# Editing a nanobody against an S100 protein

The surface covered by this nanobody was a mostly helical patch of Protein S100 from Gouania willdenowi, mixing hydrophobic, polar and acidic side chains. Nothing was measured experimentally: all structures and binding effects were computational predictions.

Target sequence: MCDPCQGISETTLAIGLLYKVFHQYAASDDDKEHLSKSEVKTLLTSEIPCLFKDQNDAADQIFSDLDQNGDQKLDFPEFMTLVASLGVIFHEIFHEIEENHNENNEH

Starting nanobody: QVQLQESGGGLVQAGGSLRLSCAASGNPLSLFNMGWYRQAPGKEREFVAAIMIVGLARYADSVKGRFTISRDNAKNTVYLQMNSLKPEDTAVYYCASGWGSYWGQGTQVTVSS

The two are predicted to dock like this:
């Protein structure tokens, strides 16, 4: 079993930061192992304002899609599914930025 | 605002196969979850399959094992592979995104016995 404090790769650090963010927002109420709908909306608007500013309906709909057991809360695995989905969205955004930079050579 | 265009419907013999396509464009958040619904004459629209942008899929019990949903994020296109088709699968098939906020015009699938 690797020691997470020795030789931490960027991937391991990124996963640890996601763990910290999840628990930071989950700790705003007594259920520290789950995110409520309001905590997810706060997390998305605070952490990812470039996508979620003025997108309140999207956050609600994303929550409903990810809440597989219908208990109105997201556990950490469901949060990581959200992260994976956002990663795909951001991958598309970054790809467009790289293509525009290469083609235009401008700022 | 999302644009959805279905294709691939038609007439097929029972036991046959069809592949439906849905070309999508619009805000990536609205394409987070995409899926297929169907409506037979005199019946309510029913869920068939959905796929998240990360590729995780869900199916209605009536189509599990026979239908496969997939997506190509580079083309913003979602596919429904329908195998072992039955007359009961006859319906207009709708592509949907934005959790039912955006719908295509529908494509007719008719399975003759």
């Amino acid at each position: 079993m690797c020691d997470p404090c020795q030789g931490i790769s960027e991937t391991t650090l990124a996963i640890g930061l996601l763990y910290k963010v999840f628990h930071q927002y989950a700790a705003s109420d007594d259920d520290k192992e789950h995110l409520s709908k309001s905590e997810v909306k706060t997390l998305l608007t605070s952490e990812i304002p470039c996508l979620f500013k003025d997108q309140n309906d999207a956050a609600d709909q994303i929550f409903s899609d990810l809440d597989q057991n219908g208990d109105q809360k997201l556990d950490f695995p469901e949060f990581m599914t959200l992260v994976a989905s956002l990663g795909v969205i951001f991958h598309e955004i970054f790809h467009e930025i790289e293509e525009n930079h290469n083609e235009n050579n401008e700022h | 605002q999302v644009q959805l265009q279905e294709s691939g419907g038609g007439l097929v013999q029972a036991g046959g196969s069809l592949r439906l396509s849905c070309a999508a464009s619009g805000n990536p958040l609205s394409l987070f979850n995409m899926g297929w619904y169907r409506q037979a004459p005199g019946k309510e629209r029913e869920f068939v399959a959905a796929i998240m942008i990360v590729g995780l899929a869900r199916y209605a019990d009536s189509v599990k094992g026979r239908f496969t949903i997939s997506r190509d994020n580079a083309k913003n296109t979602v596919y429904l592979q329908m195998n072992s088709l039955k007359p009961e699968d006859t319906a207009v098939y709708y592509c949907a995104s934005g959790w039912g906020s955006y719908w295509g015009q529908g494509t007719q699938v008719t399975v003759s016995s």

Numbering runs sequentially along each chain, without an antibody scheme. Each variant was built on, and compared with, the best design so far, called the parent sequence. Edited positions always belong to the binder. The starting nanobody could not be placed reliably on the target.

## 1. F32I + G98S + W99R

For F32I + G98S + W99R, the model predicted greatly improved binding. A defined complex appeared. In CDR1, I32 rested against target I62, S85 and I89, a largely hydrophobic spot suited to a branched side chain. In CDR3, S98 hydrogen-bonded to target D65 and the Q61 backbone, and R99 to the target S64 backbone. No edit could be credited separately, and all were carried forward.

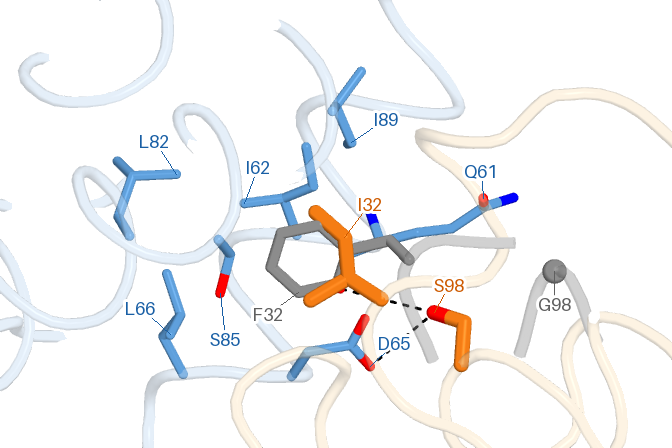
F32I and G98S near target Q61, I62, D65, S85 and I89, with old side chains gray, new ones orange and target residues blue. In every panel, a dashed line is a polar contact in that particular model; some don't hold up in repeat predictions, and the text doesn't count them.

## 2. P28G + I32D + R99K

With P28G + I32D + R99K, predicted binding suffered badly. No reliable complex formed. Aspartate brought a charge to where I32 had met target I62 and I89, a plausible cause, although glycine could also have loosened CDR1 and lysine could have altered the bond to target S64.

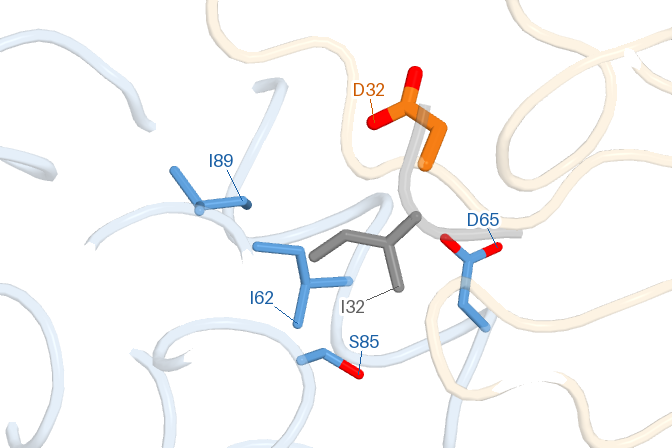
I32D overlaid on the parent's pose, near target I62, D65, S85 and I89.

## 3. P28R

The consequence of P28R was weaker predicted binding. Proline had only grazed target I89, whereas arginine formed salt bridges with target E92 and E96. The contacts did not explain the decline, and they showed that complementary charges need not give a net gain.

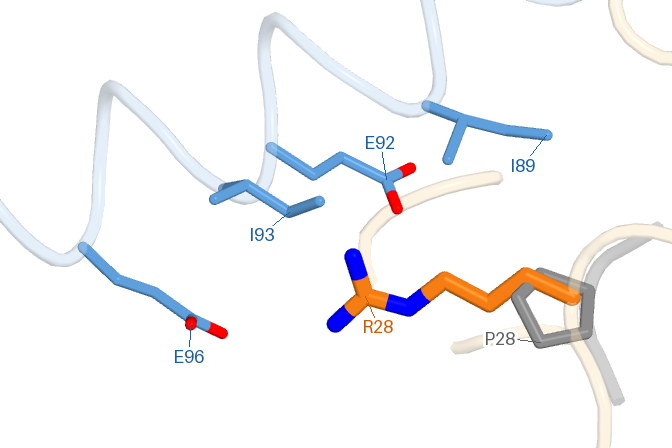
P28R beside target I89, E92, I93 and E96.

## 4. L29Y

Against the parent sequence, L29Y lost heavily on predicted affinity. Leucine had nestled among target L51, F52, Q55, A58 and I62. Tyrosine gave up L51 and Q55 and reached L86 and I89, while binder S98 and S101 lost their packing against target Q61. The larger ring probably sat differently in this hydrophobic pocket and disturbed the wider interface.

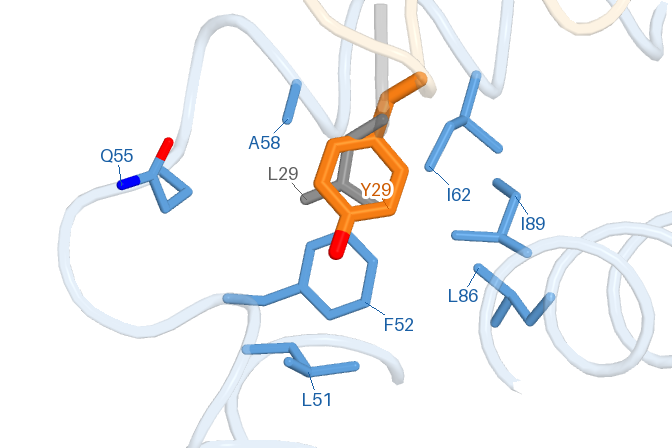
L29Y among target L51, F52, Q55, A58, I62, L86 and I89.

## 5. S30M + I53Y + S98E

S30M + I53Y + S98E was flagged as probably far looser than its parent. Its placement was uncertain. Methionine removed the hydroxyl available to target Q61, tyrosine added bulk where CDR2 met target S85 and V88, and glutamate put a negative charge near target D65. Any of these could have contributed.

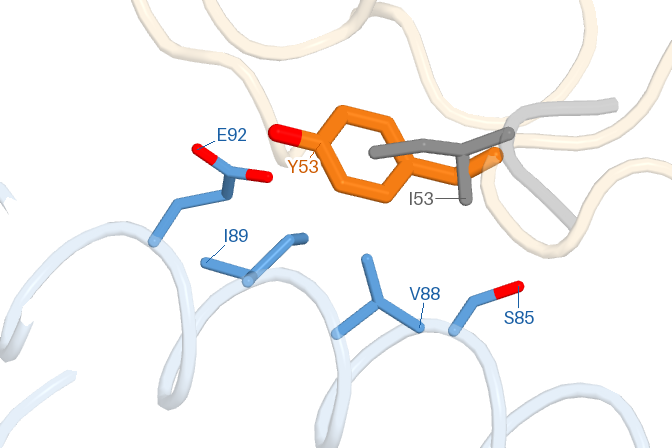
I53Y near target S85, V88, I89 and E92.

## 6. S101K

Model output for S101K indicated impaired binding. Lysine lay against target Q61, as serine had, but gained no salt bridge. Elsewhere, binder L29 lost target L51 and Q55, and S98 lost its hydrogen bond to target D65, suggesting that the edit had shifted both loops.

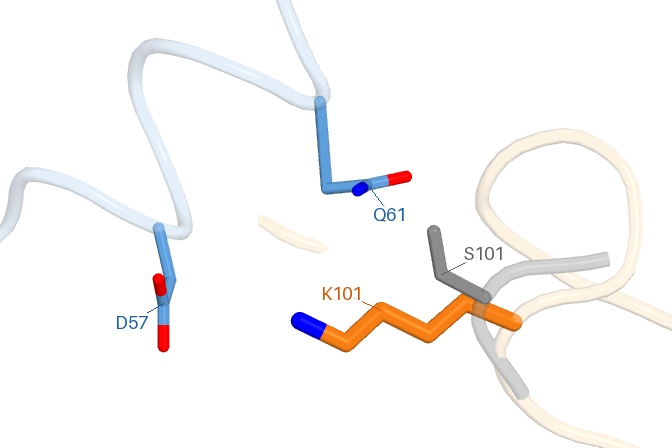
S101K beside target D57 and Q61.

## 7. M52L + S98I + Y102F

As for M52L + S98I + Y102F, computed binding suffered severely. The model found no dependable arrangement. Binder M52 and Y102 had only brushed the target, whereas S98 had hydrogen-bonded to target Q61 and D65. Replacing its hydroxyl with a hydrophobic branch was the likeliest cause, though it was not tested alone.

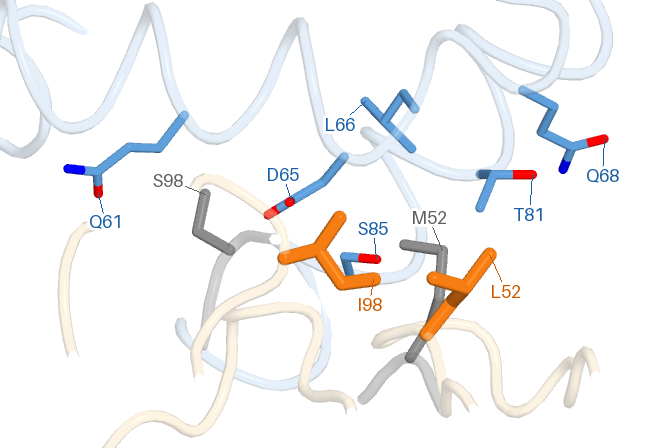
M52L and S98I overlaid on the parent's pose, near target Q61, D65, L66, T81 and S85.

## 8. P28R + S30L + S101Y

Under P28R + S30L + S101Y, predicted binding improved. R28 lay along target I89 and I93 and paired with E92 and E96. L30 traded a hydrogen bond to target Q61 for packing against A58 and Q61, Y101 leaned on Q61, and binder N33 gained a hydrogen bond to target D65.

Since P28R alone had been unfavorable, the gain apparently needed one or both companions, perhaps through better burial of Q61. This variant became the parent sequence.

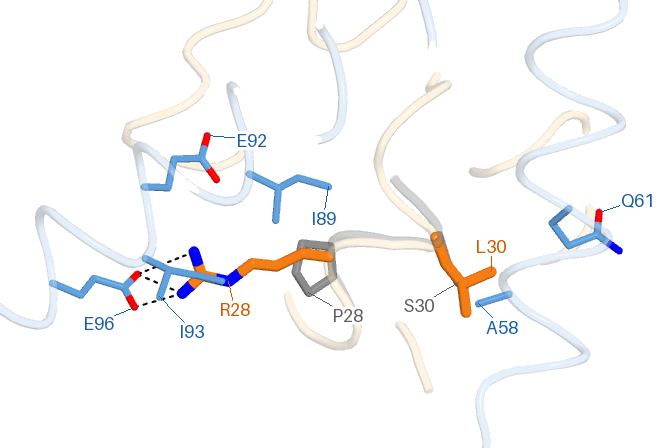
P28R and S30L with target A58, Q61, I89, E92, I93 and E96.

## 9. L29I + I32S + Y101W

Relative to its parent, L29I + I32S + Y101W fell far behind on predicted affinity. It could not be positioned with confidence. Isoleucine changed the branching in the target F52 pocket, serine withdrew hydrophobic bulk from target I62 and I89, and tryptophan enlarged the ring at target Q61. Their effects could not be separated.

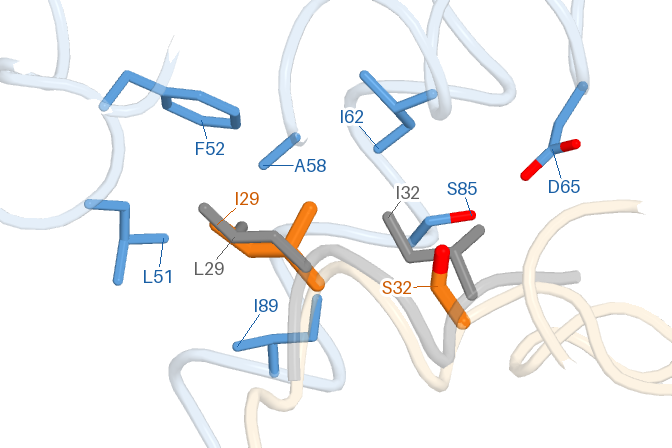
L29I and I32S near target L51, F52, A58, I62, S85 and I89.

## 10. Y101W

Y101W on its own was predicted to bind more loosely than the parent. Tryptophan met target Q61 just as tyrosine had and found no additional partner. The contacts offered no clear reason for the difference.

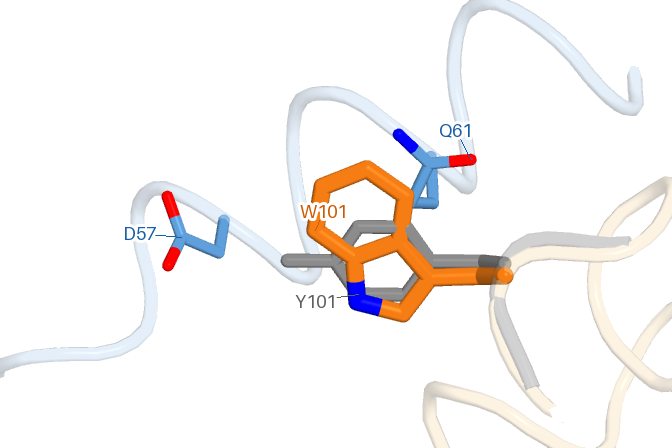
Y101W beside target D57 and Q61.

## 11. N33R

For N33R, the model returned improved binding. Arginine stayed against target D65 but lost the hydrogen bond that asparagine had made. Binder R99 added a hydrogen bond to the target S64 side chain, while S98 stopped packing against target Q61. A positive charge near D65 may have helped, although no salt bridge appeared. The edit joined the parent sequence.

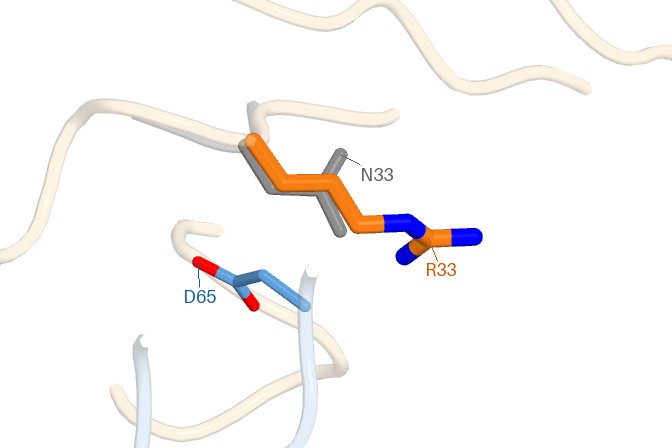
N33R beside target D65.

## 12. N27A + R28H + L29Y

In the case of N27A + R28H + L29Y, predicted binding suffered greatly. Alanine lost the hydrogen bond to target Q55, and histidine replaced the salt bridge to target E96 with a hydrogen bond. Y29 hydrogen-bonded to target Q55 but left L51 and I62, and binder R99 lost its bond to the target S64 side chain. L29Y had been costly alone, making it a likely contributor.

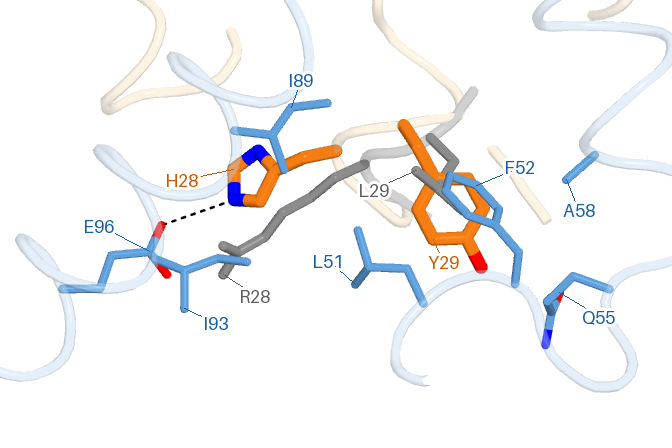
L29Y and R28H with target L51, F52, Q55, A58, I89 and E96.

## 13. Y101W

The effect of Y101W, now alongside R33, was again weaker predicted binding. Either ring touched only target Q61. The contacts were still uninformative, but the preference for tyrosine held in both backgrounds.

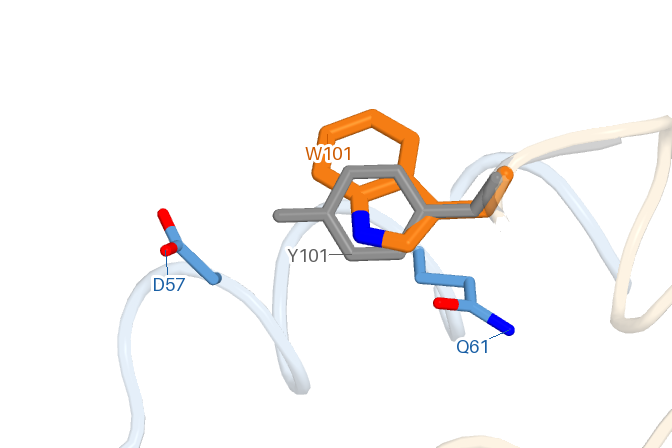
Y101W with target D57 and Q61.

## 14. N27Y + R33H + I53V

Against the parent sequence, N27Y + R33H + I53V lost by a wide margin on computed affinity. Y27 swapped a hydrogen bond to target Q55 for one to the L51 backbone. H33 remained against target D65, and V53 against S85 and V88. Binder S98 and Y101 gained packing, but L29 lost target Q55 and R99 lost the target S64 side chain. Giving up arginine's charge may have mattered, though no edit was isolated.

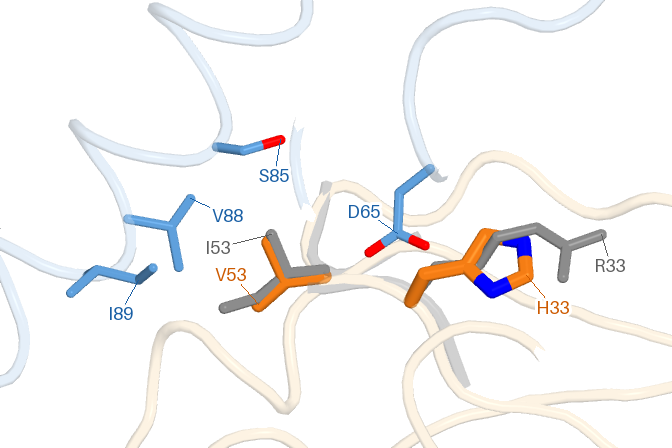
I53V and R33H near target D65, S85, V88 and I89.

## 15. L29F + R99Y + Y101T

L29F + R99Y + Y101T registered in the model as probably much looser. Like tyrosine in variant 4, F29 reached target L86 and I89, here leaving Q55 and A58. Y99 merely skimmed the target, forfeiting arginine's hydrogen bonds to S64. New hydrogen bonds, from T101 and the L30 backbone to target Q61 and from the R33 backbone to target D65, evidently did not compensate.

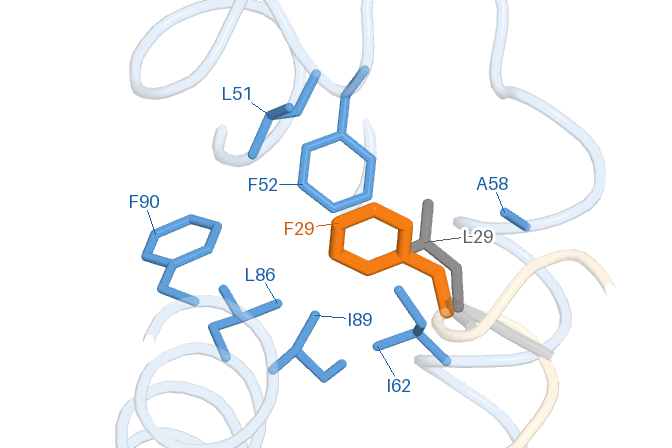
L29F among target L51, F52, A58, I62, L86 and I89.

## 16. R28P + L30S + S98G

Modelling of R28P + L30S + S98G, all returns to starting residues, gave greatly impaired binding. Proline kept target I89 but lost the E96 salt bridge, and serine exchanged packing against target A58 and Q61 for a hydrogen bond to Q61. Glycine lost the bond to target D65, and binder R99 released the target S64 side chain. The cost was probably shared.

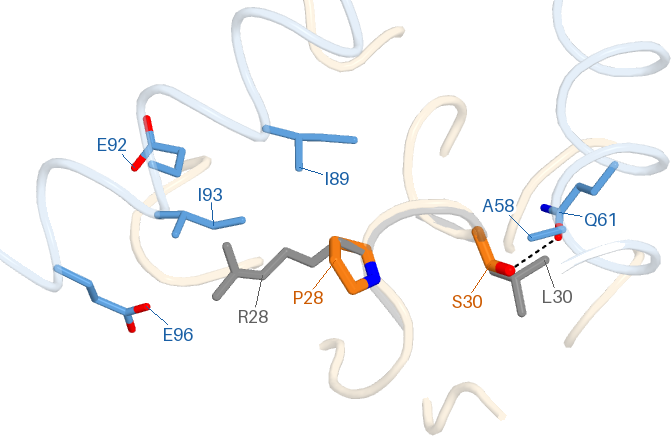
R28P and L30S with target A58, Q61, I89, E92, I93 and E96.

## 17. L29I + V54E + Y101R

Given L29I + V54E + Y101R, predicted binding deteriorated sharply. No trustworthy complex emerged. Besides reshaping the side chain in the target F52 pocket, the edits placed charges where V54 had rested against target A84 and S85 and where Y101 had covered target Q61. The cause remained unresolved.

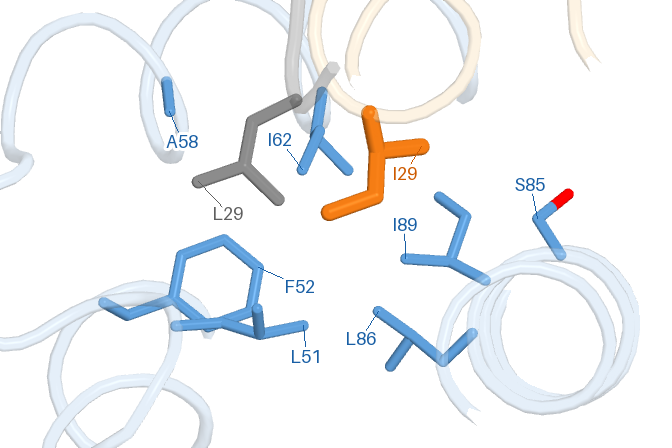
L29I near target L51, F52, A58, I62, L86 and I89.

## 18. Y101G

The result of Y101G was weaker predicted binding. Glycine hardly reached target Q61, although binder S98 regained packing there. Tyrosine probably supplied useful cover, yet the tryptophan variants showed that bulk alone was not enough.

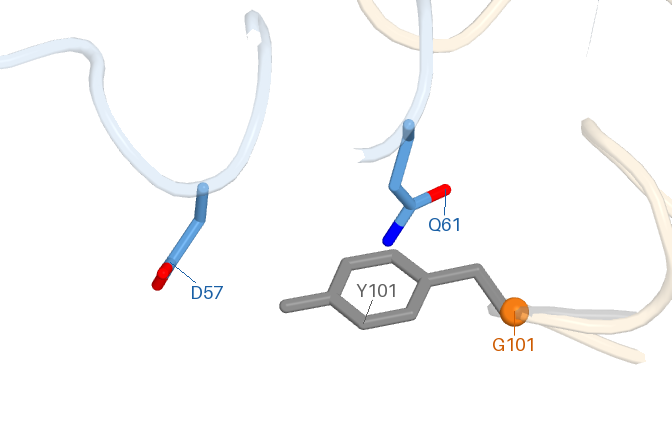
Y101G beside target D57 and Q61.

## What the predictions favored

The best design overall was variant 11, which carried P28R + S30L + F32I + N33R + G98S + W99R + S101Y. It had a confidently modelled interface and far better predicted binding than the start.

Final nanobody: QVQLQESGGGLVQAGGSLRLSCAASGNRLLLIRMGWYRQAPGKEREFVAAIMIVGLARYADSVKGRFTISRDNAKNTVYLQMNSLKPEDTAVYYCASSRGYYWGQGTQVTVSS

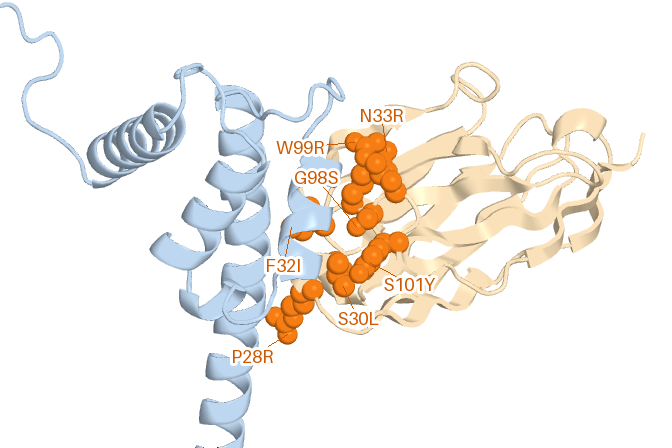
The final complex, with the target pale blue, the binder pale orange and side chains that differ from the start as orange spheres.

The predictions favored aliphatic side chains on the target's hydrophobic surface. Binder L29 filled the pocket at target L51, F52, A58 and I62, while I32 covered I62 and I89. Binder L30 lay against target A58 and Q61, and I53 and V54 against the helix bearing A84, S85 and V88.

Around this core, the favored residues were hydrogen-bond donors and positive charges: binder N27 at target Q55, S98 and R33 at D65, R99 at S64, and Y101 over Q61. R28 paired with target E96, but arrived successfully only with other edits. Single-edit comparisons gave the firmest support to L29, R33 and Y101.

The clearest things to avoid were tyrosine at binder position 29 and lysine, tryptophan or glycine at 101. On weaker evidence from combined edits, the predictions also disfavored other replacements of L29, polar residues at 32, acidic residues at 54 or 98, and loss of the S98 hydroxyl or the R99 side chain.